# Side-chain substitutions in a minibinder for a chalcone isomerase domain-containing protein

Target, a chalcone isomerase domain-containing protein from Aeromonadaceae: MKKFCCLLLLLVSQAWASPVSDLTLVGQGKMSWLFWDLYHARFYSEDGRYQANRFPQALSLRYQRNIDKEDLLTATVKEWQRLGVSWKPEWPEQLERLWPSVRTNDELVLRVDENGTSRFYFNWRLLGSIEDPAFAPAFLAIWLSTDSRDPALTRQLKGG

Starting minibinder, 63 residues: DLSSPENKEEREALIKEYEKIYKALVKKLKEIRKRGETYTPEAYSIVLKKLFYQDEIERLKKL

The site comprised a helical face of the target, including E70, D71, T74, V77 and K78, and an adjacent patch around W33, W36 and R65. The binder met it with its first two helices and the loop between them. All structures and binding effects were computed, and none has been tested experimentally. Each trial modified the best design so far, termed the baseline.

## The binder's loop and flanking helices

In trial 1, Y39->W/Y44->R was predicted to weaken binding greatly. Binder Y39, in the loop, had rested on target L73, T74, V77 and P92, and Y44, in helix 2, on T74, A75 and K78. The variant could not be placed reliably. Tryptophan may have been too bulky, or arginine repelled by target K78.

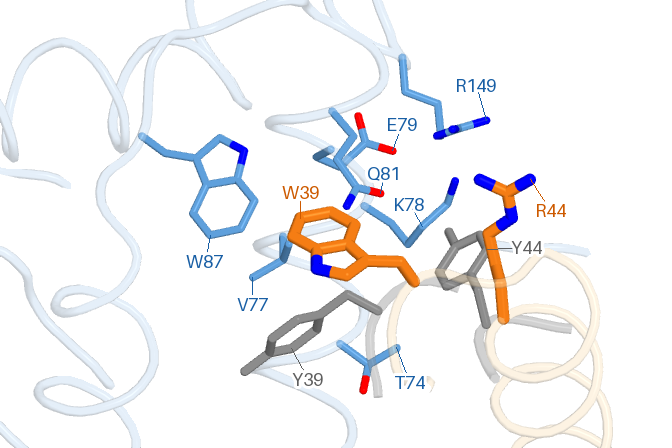
Y39->W/Y44->R laid onto the baseline pose near target T74, V77 and K78, with old side chains gray, new ones orange and target residues blue. Throughout, dashed lines are the polar contacts of just the one model drawn; the text goes by what most predictions agree on, which may be fewer bonds.

Swapping in L29->Y/Y39->W/E56->F in trial 2 gave a much weaker predicted binder, again of uncertain pose. Binder L29 had only grazed target D71, and E56 had no lasting contact. Suspicion therefore fell on the recurring W39, although it was never tested alone.

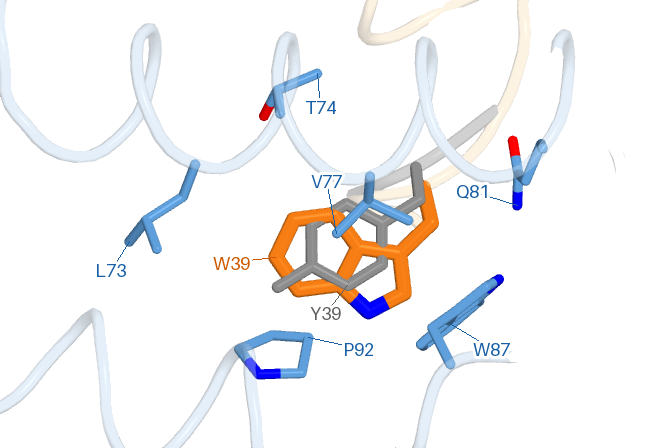
Y39->W beside target L73, T74, V77 and P92.

As a variant of the baseline, L29->I/R33->S (trial 3) was computed to bind far more weakly, with no dependable pose. Binder R33, in helix 1, had lain against target E70, formed a salt bridge with D71, and hydrogen-bonded to T74 and the E70 backbone. Serine lacks the necessary reach and charge, making it a likelier cause than the conservative change at 29.

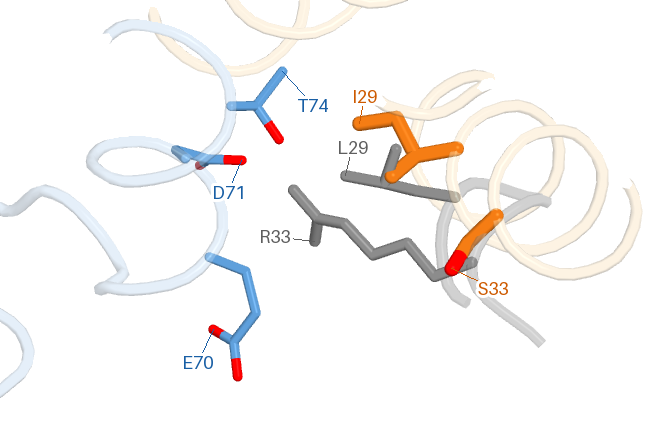
L29->I/R33->S with target E70, D71 and T74.

In trial 4, T40->E/K50->N was predicted to weaken binding sharply, and the placement became uncertain. Binder T40 had no persistent partner, whereas K50 in helix 2 had paired with target D68 and D71. Neutral asparagine cannot form those salt bridges, which may explain the loss.

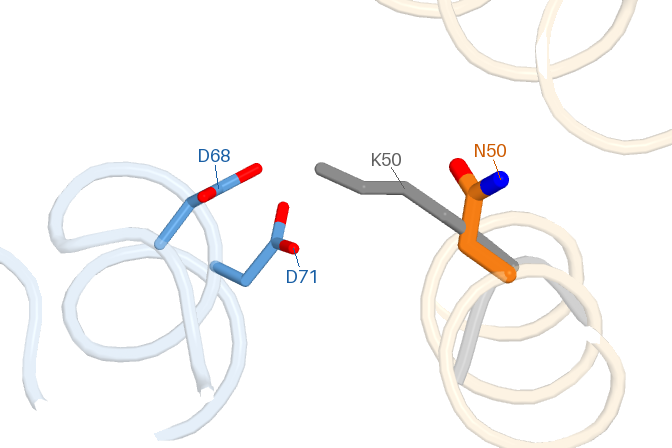
K50->N laid onto the baseline pose beside target D68 and D71.

Introducing Y39->H/L48->M in trial 5 left a weaker predicted binder with an unresolved pose. Histidine offers a smaller, more polar ring to the largely nonpolar patch around target V77 and P92. Methionine is more flexible than binder L48, which had leaned on target W33. Either could have loosened the fit.

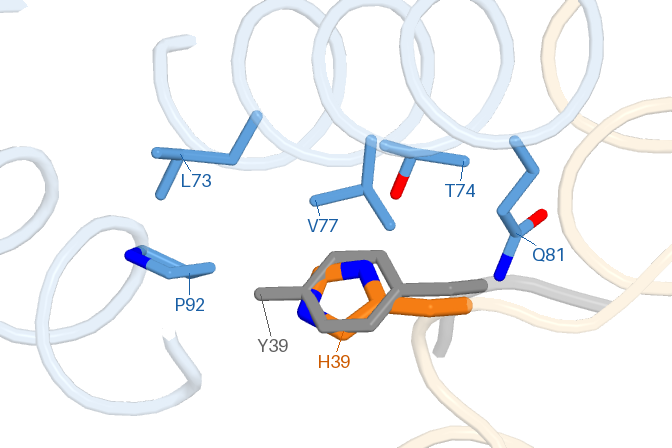
Y39->H near target L73, T74, V77 and P92.

The Y39->H/F52->M variant of trial 6 was also modeled as weaker than the baseline and could not be positioned with confidence. It repeated the histidine and removed the aromatic ring that binder F52 had set against target W36. The two effects could not be separated.

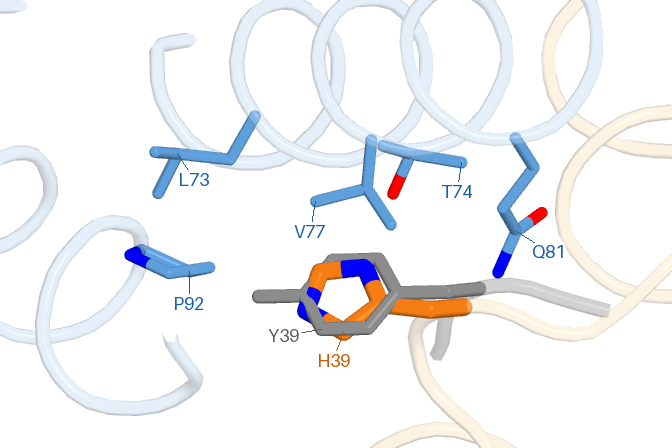
Y39->H with target V77, Q81 and P92.

## Helix 2 and the target's tryptophans

In trial 7, V47->L/L48->K was predicted to weaken binding. Binder L47 still touched target D71 and T74, and K48 still touched W33. However, the backbone hydrogen bond from binder T38 to target T74 disappeared, as did the packing of binder F52 on target W36. Added bulk or charge may have shifted the helix.

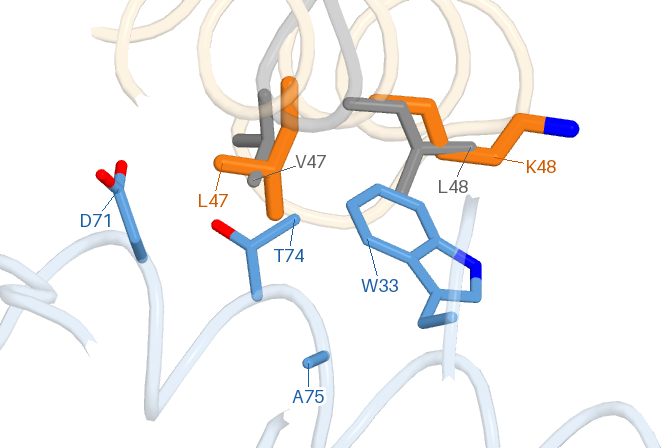
V47->L/L48->K against target W33, D71 and T74.

Swapping in D55->A in trial 8 produced a much stronger predicted binder, which became the baseline. Binder D55 had lain on target W36 while forming a salt bridge with R65. Alanine kept the W36 contact, and binder E58 took over the pairing with R65. Binder L51 and F52 also gained packing on target W33. A small, nonpolar, helix-favoring residue probably sat better against the indole ring than a carboxylate, letting its neighbors settle closer.

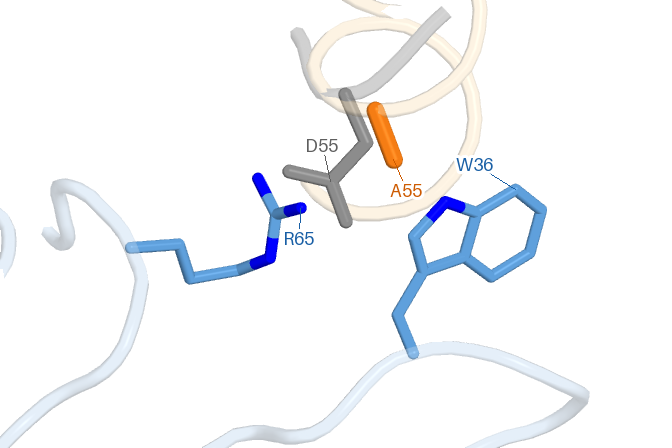
D55->A beside target W36 and R65.

Relative to this baseline, R33->L/A55->Q (trial 9) was computed to bind far more weakly, with no settled pose. Leucine could not reproduce the polar bonds of binder R33 to target E70, D71 and T74. Glutamine also put a larger polar group back beside target W36, so both may have contributed.

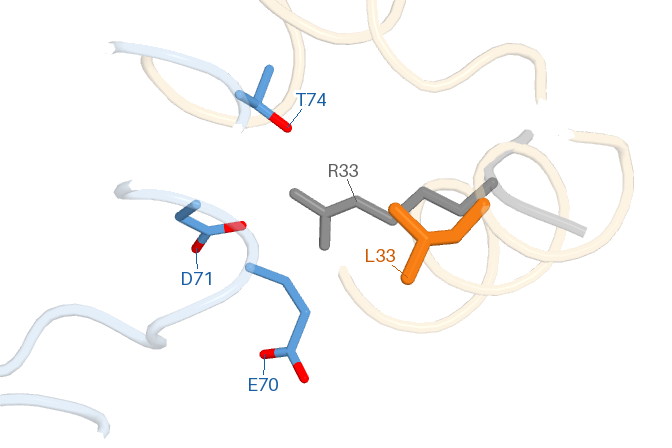
R33->L laid onto the baseline pose near target E70, D71 and T74.

## The target's helical face and the binder's periphery

In trial 10, T38->P/Y44->E was predicted to strengthen binding and was carried forward. Binder P38 preserved the backbone hydrogen bond to target T74 and may have stiffened the loop. Binder E44 gave up the tyrosine's packing on target T74 and A75, stayed against K78 and formed a salt bridge with R149. These basic neighbors plausibly outweighed the like charge of nearby target E79.

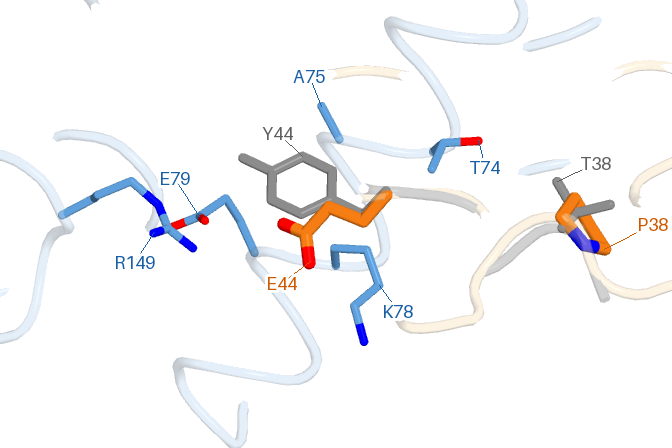
T38->P/Y44->E with target T74, K78, E79 and R149.

Substituting P38->K/E44->D in trial 11 left a weaker predicted binder. Binder K38 retained the backbone bond and added a salt bridge with target E96, while D44 touched K78 but no longer paired with R149. The shorter acid or the loss of proline's rigidity could account for the decline.

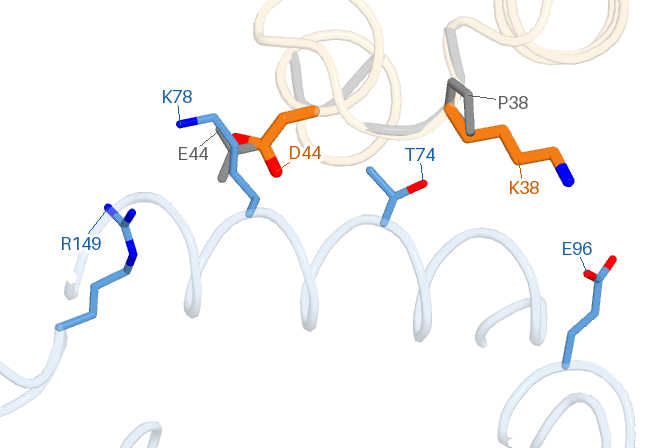
P38->K/E44->D among target T74, K78, E96 and R149.

As a variant of the baseline, L29->Y/K50->L/F52->M (trial 12) was expected to bind much more weakly, and its placement was unreliable. It removed the charge that binder K50 presented to target D68 and D71, along with the F52 ring that contacted target W33, L34 and W36. It also enlarged binder position 29 near target D71, so no single cause could be assigned.

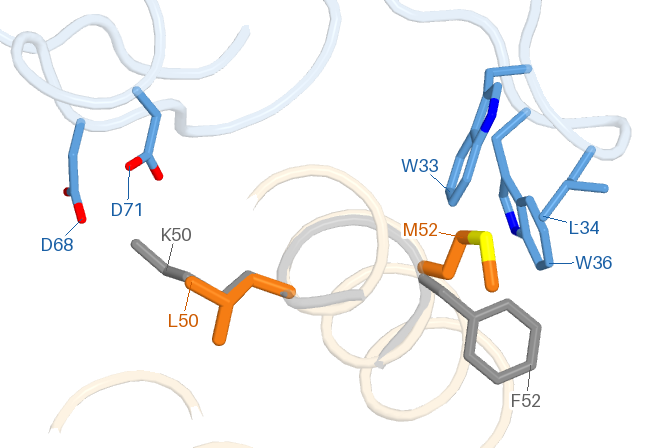
K50->L/F52->M laid onto the baseline pose by target W33, L34, W36, D68 and D71.

In trial 13, K23->A was predicted to leave binding essentially unchanged and was not retained. Neither side chain at this position in the binder's first helix engaged the target consistently.

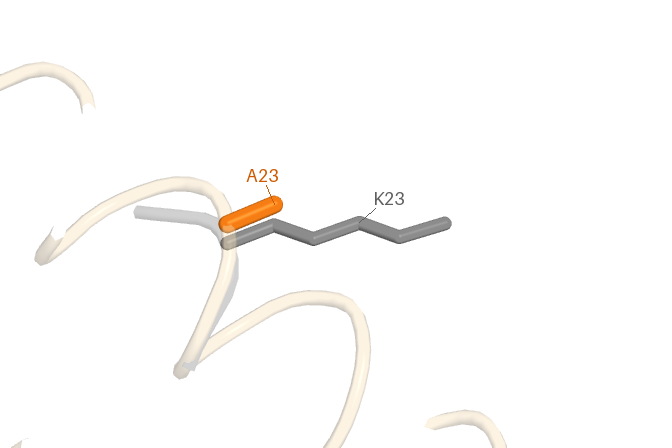
K23->A, with no target residue close enough to draw.

Swapping in N7->A in trial 14 gave about the same predicted binding, and the baseline stood. This loop position near the binder's N terminus had no stable target contact before or after.

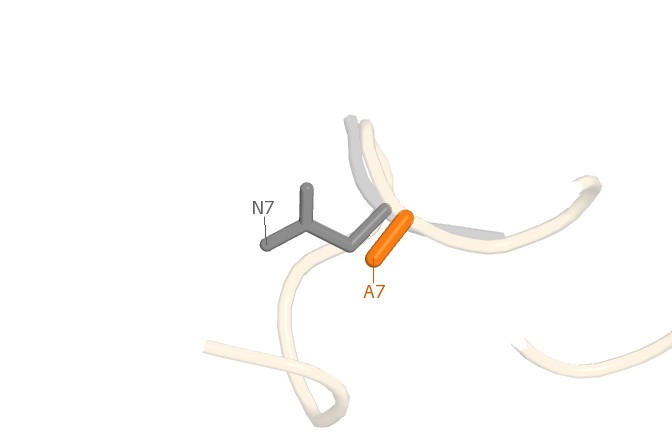
N7->A, with no target residue in range.

The E44->Q variant of trial 15 was modeled as a far weaker binder than the baseline. Binder Q44 touched target T74 and K78, hydrogen-bonded to Q81 and avoided the like-charge clash with E79, but lost the salt bridge to R149. Since glutamine is nearly the same size as glutamate, this single substitution suggested that negative charge mattered more here than the added contacts.

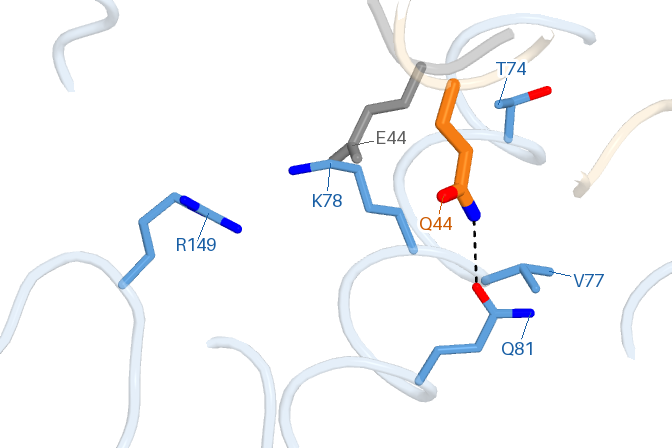
E44->Q near target T74, K78, Q81 and R149.

In trial 16, Y39->L/P41->W was predicted to weaken binding greatly, and no trustworthy pose emerged. Leucine removed the ring of binder Y39 from target T74, V77 and P92. Tryptophan added considerable bulk where binder P41 had merely brushed target K78. Either might have disrupted the fit around the loop.

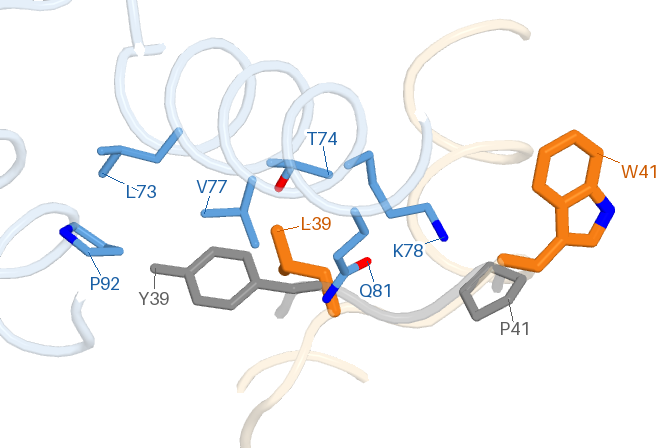
Y39->L/P41->W beside target T74, V77, K78 and P92.

Introducing V26->K/P41->D/I46->T in trial 17 yielded a stronger predicted binder, which became the baseline. Binder D41, early in helix 2, formed a salt bridge with target K78, while positions 26 and 46 made no steady contact before or after. The new charge pair was the most visible explanation, though it was not isolated from the other substitutions.

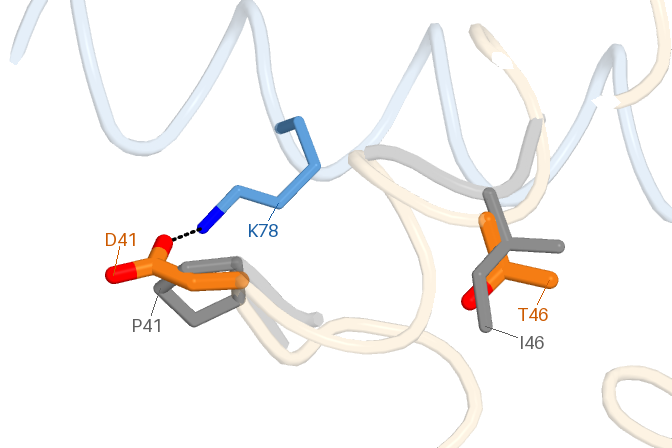
P41->D/I46->T with target K78.

Compared with that baseline, N7->A/I21->L/K49->S (trial 18) was computed to bind about equally well and was not adopted. None of these binder positions held a lasting contact with the target in either design.

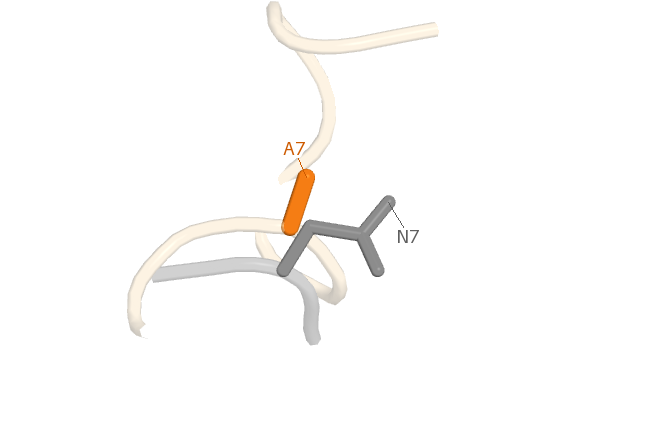
N7->A, with no target residue near enough to show.

In trial 19, I21->L/K62->A was predicted to have little effect on binding, and the baseline was kept. Both binder positions, one in each helix, remained without a regular target partner.

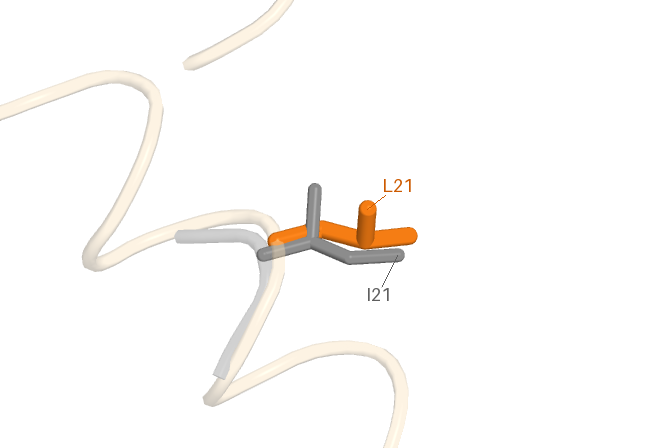
I21->L, with no target residue within drawing distance.

## The interface as a whole

The best design came from trial 17 and carried V26->K/T38->P/P41->D/Y44->E/I46->T/D55->A. Its interface was modeled with confidence, and its predicted binding was far stronger than that of the starting design.

Final sequence: DLSSPENKEEREALIKEYEKIYKALKKKLKEIRKRGEPYTDEAESTVLKKLFYQAEIERLKKL

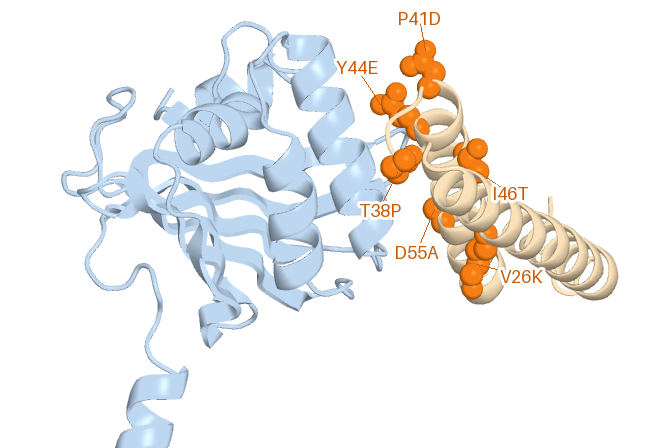
The whole final complex, with the target pale blue, the binder pale orange and side chains that differ from the start as orange spheres.

The predictions favored a binder that matched the target's charges. Binder R33 and K50 supplied long, positive side chains to the acidic patch of target D68, E70 and D71. Binder D41 and E44 supplied acids near target K78, and E58 paired with target R65, alongside hydrogen bonds from binder Q54. The pairing of E44 with target R149 was absent from the final model, so the case for its charge was firmer than the case for that particular partner.

For packing, the predictions favored binder Y39 on target V77 and P92, with P38 keeping the backbone bond to T74 and a compact V47 against D71 and T74. Target W33 and W36 were best served by nonpolar binder L48, L51 and F52 and a small alanine at 55.

The clearest things to avoid, each supported by a single substitution, were aspartate at binder position 55 and neutral glutamine at 44. Every variant that replaced binder R33, Y39, L48, K50 or F52 also had weaker predicted binding, though always with other changes present. Substitutions confined to binder positions 7, 21, 23, 49 and 62 offered no predicted gain.